A binder for this site on a SnoaL-like domain-containing protein from Pseudomonadota had to cover an uneven surface built from helices, strands and loops. Aromatic and aliphatic side chains lay among charged residues and polar backbone groups, so the chemical problem was to shield the oily parts from water without paying too much to strip water from the rest.

The target sequence: MIGGLKIVDSSSNALYTRQIHAYVKALERGDVEAICALFTPDAQIVSPFLGRMQPAPFFAKVAAASGESAIAPTDVCVSASGARRAMGYLVYDWGLKDGSSVRFECVDVFEFDANGLIERMVIVYDTHPIRDVVGDKYA

The starting design, a helical minibinder of 63 residues: SLLEEMLRESDNPDAVRAALEYFGGKARTMEEFKALSPSDKQLIAMFMMMNGITLEQLFGVLN

Predicted complex (target, then binder):
């Protein structure tokens, strides 16, 4: 604190931004090993349909289902409060193995440990049409 | 089976079953999938990505 003002640590936010860009690049190329290297060993992913998962089995599933994919340049939002949290707005052209693709948009909320590794990621995606049947992933 | 594996690997197997019933009422073939609304295509695609399965595998489970 300087002069009674709370100083937000901009170097941490710059690190979180770099980590999210690294995540998106690794995800786009299907590099499960590179993706998992960005997470803590006990990190938790809160996913649509599957609930809470660990990174390695989660991203192995994503890679297994994926064909060629593209992710539009990701807009990254950082915490104004000084929390170790940032968000990526992803527009995902997800390629299926048959050569077709499906476009969807999500917000990934990332929570980081003191070293800049991801310890929690929440995939925010609208499941509204089926939610009454599949339940609420936050429950 | 693939269905058994999917249920075993999910933190919420009841949601997986419910999703499969919902999708089975919507599309069981590629032609039916292509005719779906964008919303239903996106939900099926998200389900496939999360479960690590292809459309062919999904239709195999549904049929």
């Amino acid at each position: 604190m300087i002069g009674g003002l709370k100083i937000v640590d901009s170097s941490s936010n710059a690190l979180y931004t770099r980590q999210i860009h690294a995540y998106v690049k690794a995800l786009e190329r299907g590099d499960v090993e590179a993706i998992c290297a960005l997470f803590t060993p006990d990190a938790q992913i809160v996913s649509p349909f599957l609930g809470r998962m660990q990174p390695a089995p989660f991203f192995a599933k994503v890679a297994a289902a994926s064909g060629e994919s593209a992710i539009a340049p990701t807009d990254v939002c950082v915490s104004a409060s000084g929390a170790r949290r940032a968000m990526g707005y992803l527009v995902y052209d997800w390629g299926l193995k048959d050569g077709s693709s499906v476009r969807f948009e999500c917000v990934d909320v990332f929570e980081f440990d003191a070293n800049g590794l991801i310890e929690r990621m929440v995939i925010v995606y609208d499941t509204h049409p089926i939610r009454d049947v599949v339940g609420d992933k936050y429950a | 089976s693939l269905l058994e594996e999917m249920l075993r690997e999910s933190d919420n197997p009841d949601a997986v079953r419910a999703a499969l019933e919902y999708f089975g009422g919507k599309a069981r073939t590629m032609e039916e999938f292509k005719a779906l609304s964008p919303s239903d295509k996106q939900l099926i695609a998200m389900f496939m990505m999360m479960n690590g399965i292809t459309l062919e595998q999904l239709f195999g489970v549904l049929n």

All structures and changes in binding described here were predicted by computation, and none was observed in an experiment.

The first design carried M46Y, in the binder's fourth helix, and was expected to bind about as well as the start. Methionine had rested against the target's Pro48, Phe49, Phe104 and Tyr125. Tyrosine kept those partners and reached Ile123, but the binder's Met48 and Leu55 both lost touch with target Leu96. The ring brought no net benefit, and the start remained the best design so far.

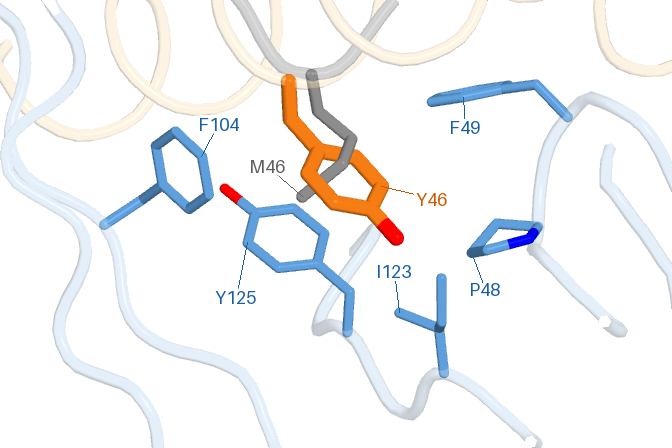
M46Y, with the old side chain in gray, the new one in orange, and target Pro48, Phe49, Phe104, Ile123 and Tyr125 in blue. In every panel, a dashed line is a polar contact in that particular model; the text follows the consensus of the predictions, so the two can differ.

I53R, in a binder loop, also left predicted binding about level. Isoleucine had only grazed target Ala65, so there was little packing to give up. Arginine put a positive charge near target Lys61, normally an unfavorable pairing, while contacts elsewhere were both made and broken. Isoleucine was kept.

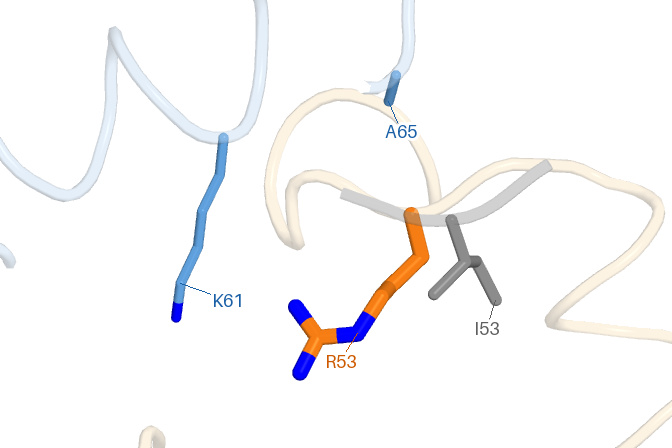
I53R beside target Lys61 and Ala65.

With F23M in the second helix, the design was expected to be neither a stronger nor a weaker binder. Phenylalanine had just brushed target Ile130, and methionine found no lasting partner. The ring apparently contributed little to this version of the interface.

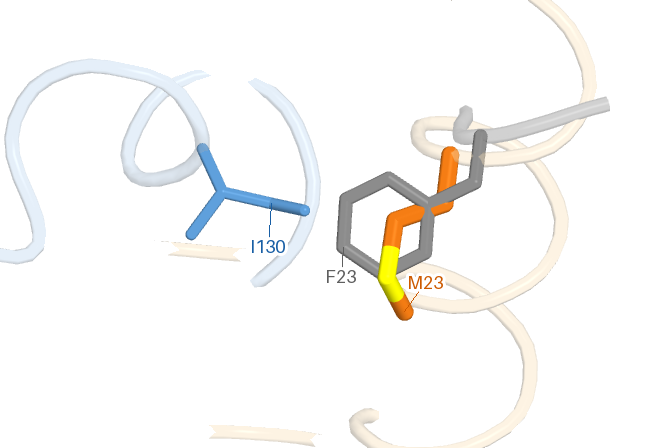
F23M near target Ile130.

E9R reversed a charge in the first helix, with no appreciable change in expected binding. Glutamate had formed a salt bridge with target Lys61, whereas arginine lay against that lysine with a like charge. The binder's Glu5 took over the salt bridge and its Asp11 gained a hydrogen bond to the backbone of target Arg52, which may have offset the cost.

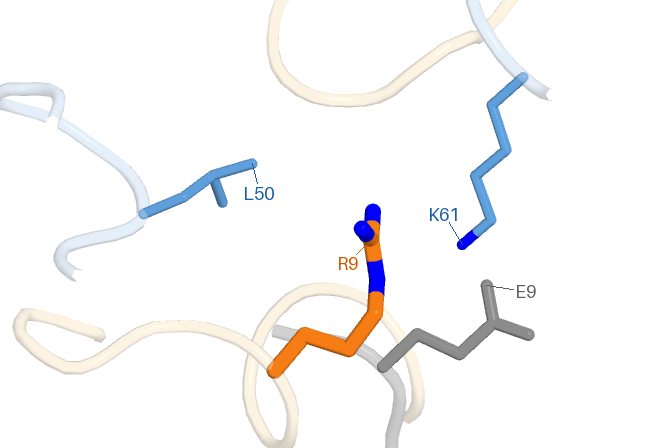
E9R with target Leu50 and Lys61.

The replacement D11N, in the loop after the first helix, was expected to bind much like the start. Aspartate had made only glancing contact with target Leu50, Gly51 and Arg52. Asparagine, neutral and of similar length, formed a hydrogen bond to the Arg52 backbone, but that bond alone seemed insufficient to matter.

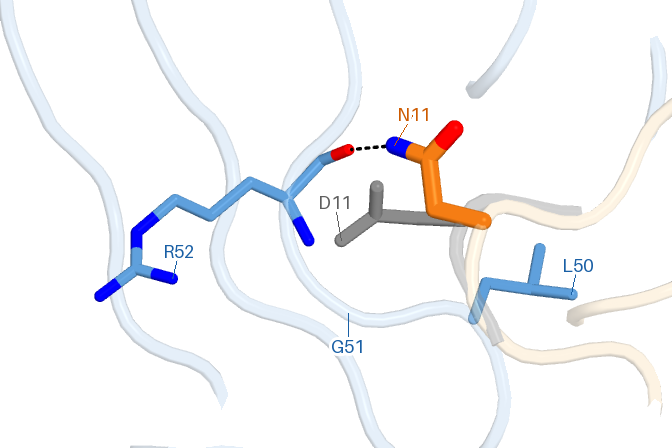
D11N alongside target Leu50, Gly51 and Arg52.

D11L at the same position again gave no predicted advantage. Leucine leaned on target Arg52 more fully than aspartate had, but its hydrocarbon side chain could offer no hydrogen bond. Some other contacts lapsed, including the bond from binder Gln42 to the backbone of target Arg103.

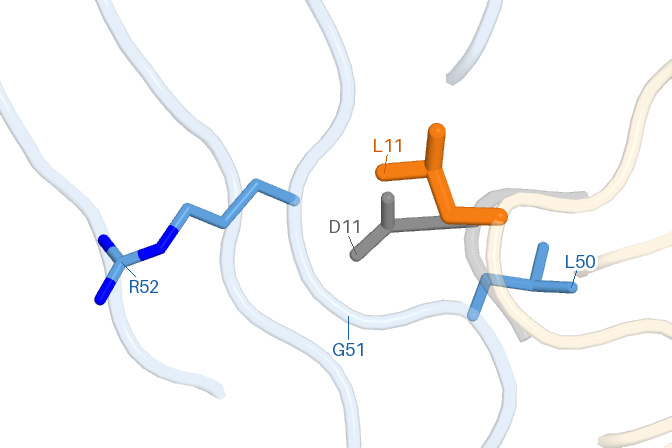
D11L alongside target Leu50, Gly51 and Arg52.

Expected binding held steady with E9Q in the first helix. Glutamine stayed against target Lys61 and exchanged the salt bridge for a hydrogen bond. Together with the arginine variant, this suggested that a negative charge was dispensable here. None of these replacements was carried forward.

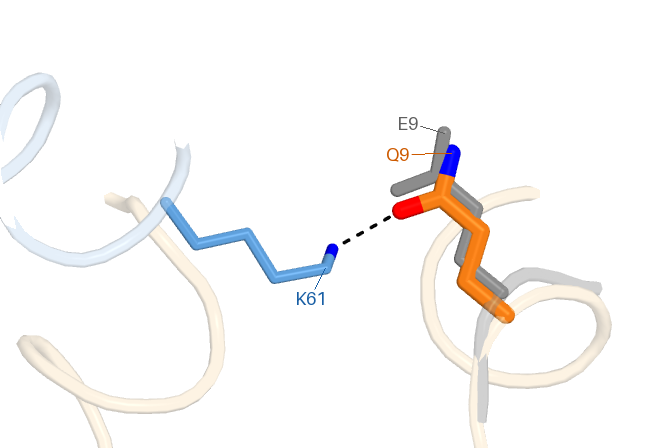
E9Q next to target Lys61.

D11E lengthened the acidic loop residue by one methylene group, and the design was expected to be a stronger binder. Where aspartate had scarcely reached the target, glutamate both lay against Arg52 and hydrogen-bonded to its backbone. Asparagine and leucine had each supplied just one of these interactions, so the combination probably mattered, perhaps helped by attraction to the positive arginine. This became the best design so far.

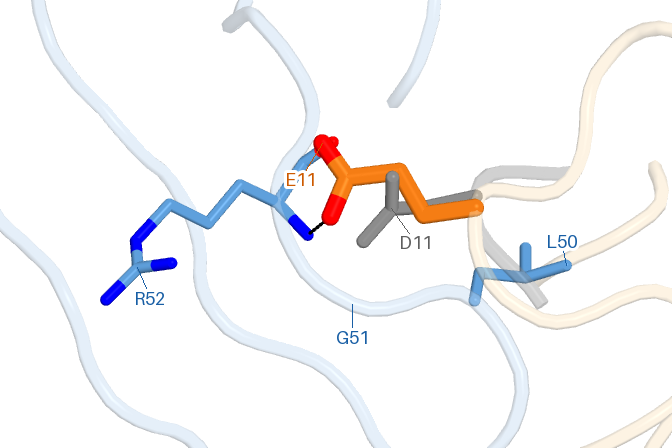
D11E with target Leu50, Gly51 and Arg52.

Built on that design, E11F was expected to be a weaker binder. Phenylalanine preserved the packing against target Arg52 but gave up the backbone hydrogen bond and the negative charge. As with leucine, nonpolar contact alone appeared to fall short of what glutamate offered, and Glu11 stayed in the binder.

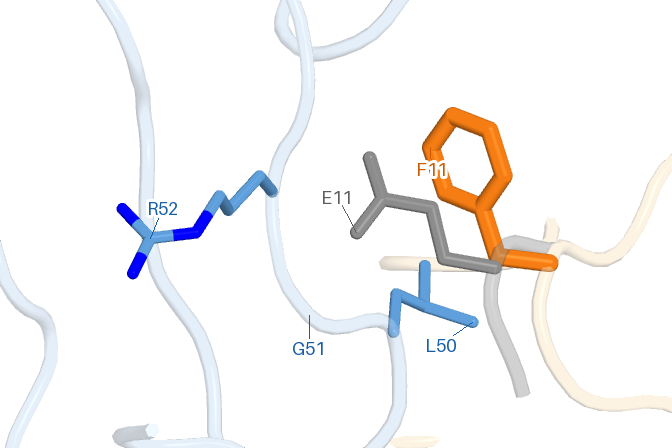
E11F with target Leu50, Gly51 and Arg52.

M49W, in the fourth helix, made little difference to predicted binding. Methionine had sat among the target's Val62, Tyr92, Trp94 and Phe104, with a backbone-to-backbone hydrogen bond to Val62. Tryptophan kept those neighbors and extended to Leu27, Phe58 and Ile123, but the hydrogen bond disappeared, as did contact between binder Ala45 and target Trp94. This hydrophobic pocket seemed to accept more bulk without rewarding it, and methionine was retained.

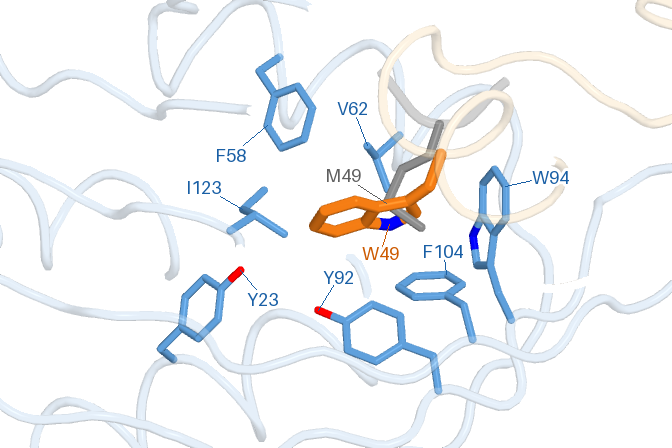
M49W among target Phe58, Val62, Tyr92, Trp94, Phe104 and Ile123.

The design with M49Y was expected to be a far weaker binder than the best design so far. Tyrosine touched the same target residues as methionine and lost the backbone bond to Val62. Tryptophan had also lost that bond and was larger, so neither the bond nor size alone explained the drop. Tyrosine may have buried its hydroxyl without a partner while lacking tryptophan's added packing.

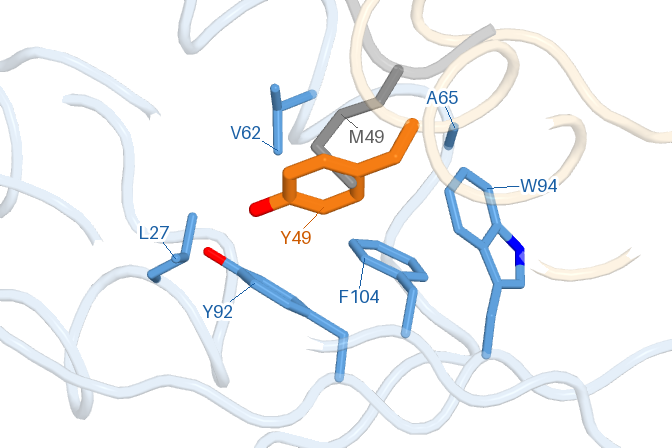
M49Y among target Leu27, Val62, Ala65, Tyr92, Trp94 and Phe104.

S39W, early in the fourth helix, left the expected strength of binding essentially unchanged. Serine had skimmed target Pro129, and tryptophan settled against Asp126 instead. A large ring laid beside a charged residue plausibly gained little from the hydrophobic effect, and it was not kept.

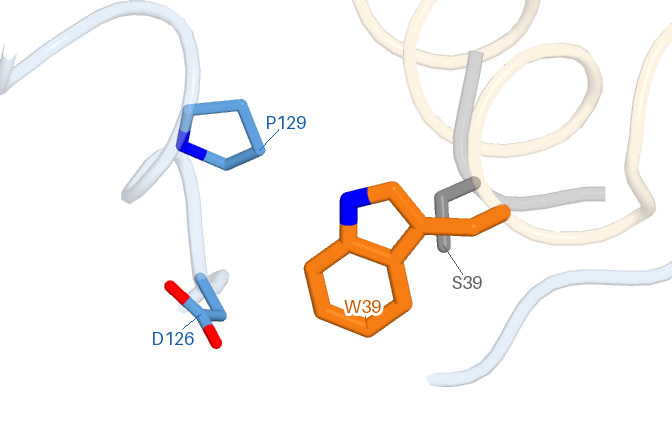
S39W near target Asp126 and Pro129.

Further along that helix, A45S was predicted to be on a par with the best design so far. Alanine had fitted against target Trp94 and Val102, and serine added Phe104. Its hydroxyl made no hydrogen bond to this nonpolar patch, which may be why the extra contact earned nothing.

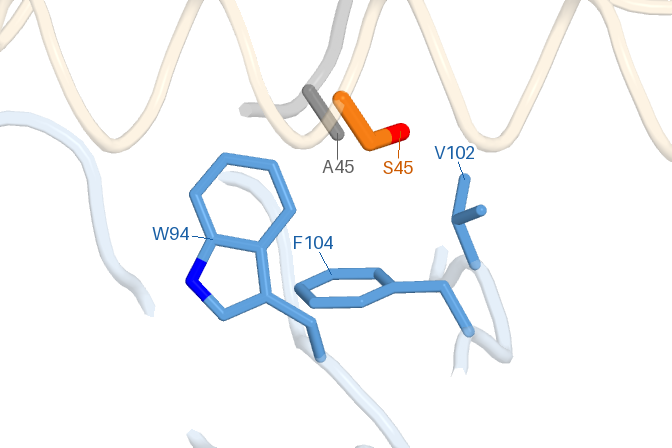
A45S against target Trp94, Val102 and Phe104.

A weaker binder was expected from E9P in the first helix. The salt bridge to target Lys61 gave way to a marginal contact. Since glutamine and arginine had been tolerated here, albeit before D11E was adopted, the lost charge was an unlikely full explanation. Proline lacks a backbone amide hydrogen and may have disturbed the helix just ahead of the binder's Glu11 loop.

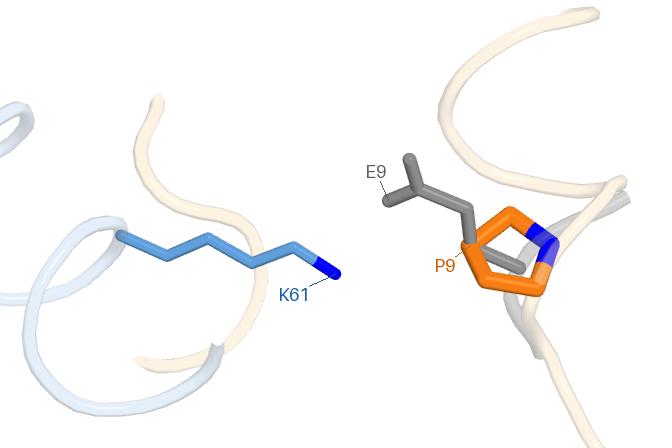
E9P next to target Lys61.

M46G removed a side chain from the fourth helix, and predicted binding stayed about the same. Methionine's packing against target Phe104 and Tyr125 dwindled to faint contact with those rings and Phe49. A new salt bridge between binder Lys34 and target Asp98 might have compensated, though the tyrosine variant also pointed to an undemanding position. D11E remained the only replacement carried forward.

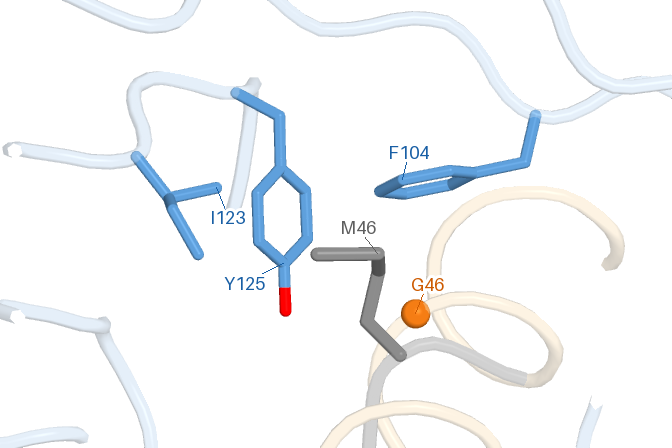
M46G with target Phe104, Ile123 and Tyr125.

M50E put an acid into the fourth helix and gave a design expected to be a stronger binder. Methionine had lain against target Ser47, Pro48, Leu50 and Phe58. Glutamate packed with Ser47, Phe49 and Leu50, and formed hydrogen bonds to Ser47, Tyr125 and the backbone of Phe49. Taking a carboxylate out of water is costly, but the target's hydroxyls and backbone amide probably repaid that cost with bonds that methionine had not supplied. The best design so far now carried D11E and M50E.

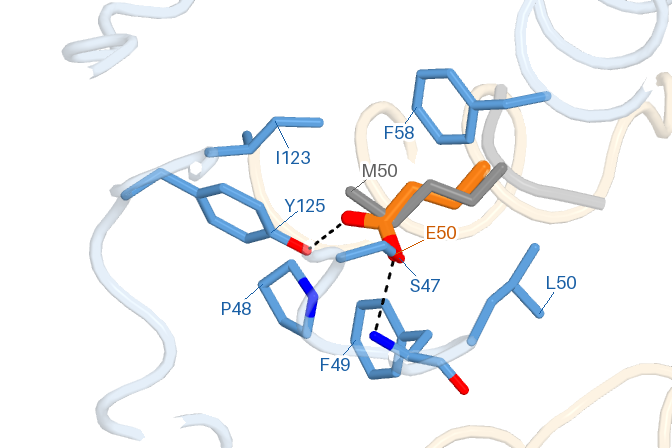
M50E among target Ser47, Pro48, Phe49, Leu50, Phe58 and Tyr125.

Adding A15F, in the second helix, produced what was expected to be a far stronger binder. Alanine had touched only target Val134. Phenylalanine instead spanned Pro48 and Phe49 in one target loop and Thr127, Ile130 and Arg131 in a separate segment, apparently filling space that a methyl group had left open. The binder's Asn12 also gained a hydrogen bond to the backbone of target Pro48, while its Tyr22 and Phe23 met target Val133 and Ile130, respectively. A15F joined the two glutamates in the best design so far.

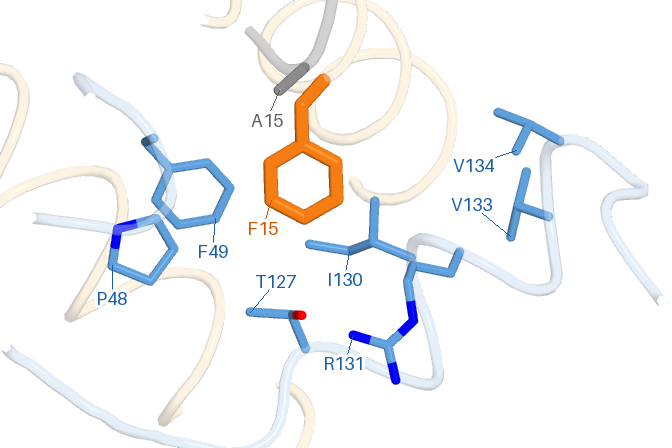
A15F with target Pro48, Phe49, Thr127, Ile130, Arg131 and Val134.

On that background, M46F in the fourth helix was expected to bind about equally well. Phenylalanine kept methionine's contacts with target Phe104 and Tyr125 and added Cys106, while binder Leu55 parted from target Leu96. Extra aromatic surface again seemed to count for little at this position, and methionine stayed.

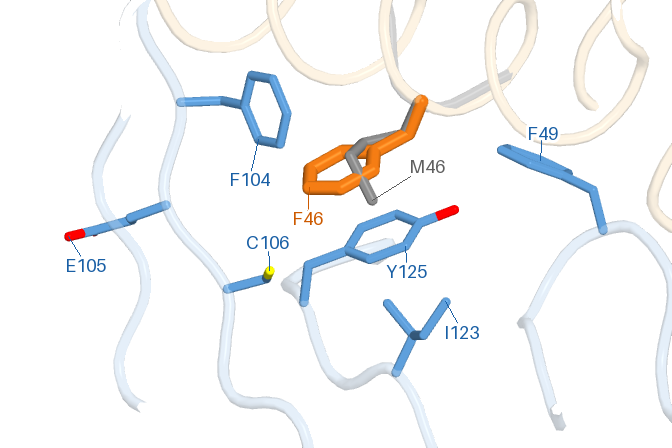
M46F beside target Phe49, Phe104, Cys106 and Tyr125.

E50M restored the original residue in the fourth helix, and the result was expected to be a far weaker binder. Methionine nestled against target Pro48, Phe49, Phe58 and Ile123, but the hydrogen bonds to Ser47, Tyr125 and the Phe49 backbone were gone. The binder's Asn12 and Phe15 also lost their hold on target Pro48. This suggested that glutamate both anchored the fourth helix and helped seat other binder residues against the same target loop, and it was retained.

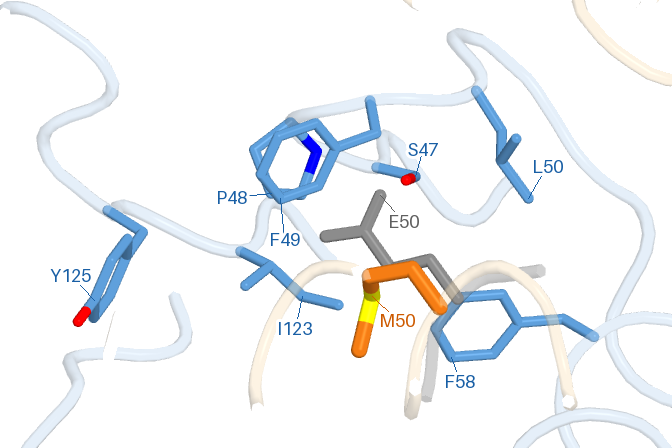
E50M among target Ser47, Pro48, Phe49, Phe58, Ile123 and Tyr125.

The best design overall combined D11E, A15F and M50E, and was expected to be a far stronger binder than the start.

Its sequence: SLLEEMLRESENPDFVRAALEYFGGKARTMEEFKALSPSDKQLIAMFMMENGITLEQLFGVLN

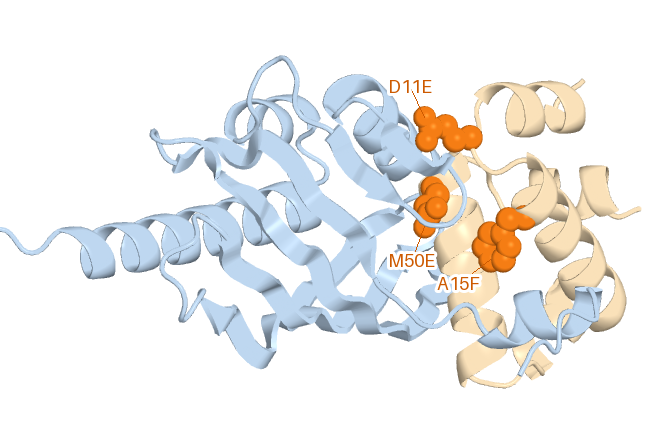
The whole final complex, with the target in pale blue, the binder in pale orange and the side chains changed by D11E, A15F and M50E as orange spheres.

The predictions favored a binder that engaged the target's stretch from Ser47 to Arg52 with both polar and nonpolar groups. At binder position 50 they favored glutamate, which bonded to target Ser47, Tyr125 and the Phe49 backbone. At position 15 they favored an aromatic ring that bridged target Pro48 and Phe49 to the region around Ile130. At position 11 they favored a side chain able both to pack against target Arg52 and to bond to its backbone, and the glutamate there also formed a salt bridge with Arg52 in the confidently modelled final complex.

Around these anchors, the binder's Ala45, Met48 and Met49 covered the hydrophobic patch around target Trp94, while its Ala18, Ala19 and Tyr22 met the helix bearing target Ile130. Added bulk at binder positions 39, 46 and 49 brought no predicted gain. The predictions argued against proline at position 9, a purely hydrophobic residue in place of Glu11 and, most strongly, tyrosine at position 49 or methionine in place of Glu50.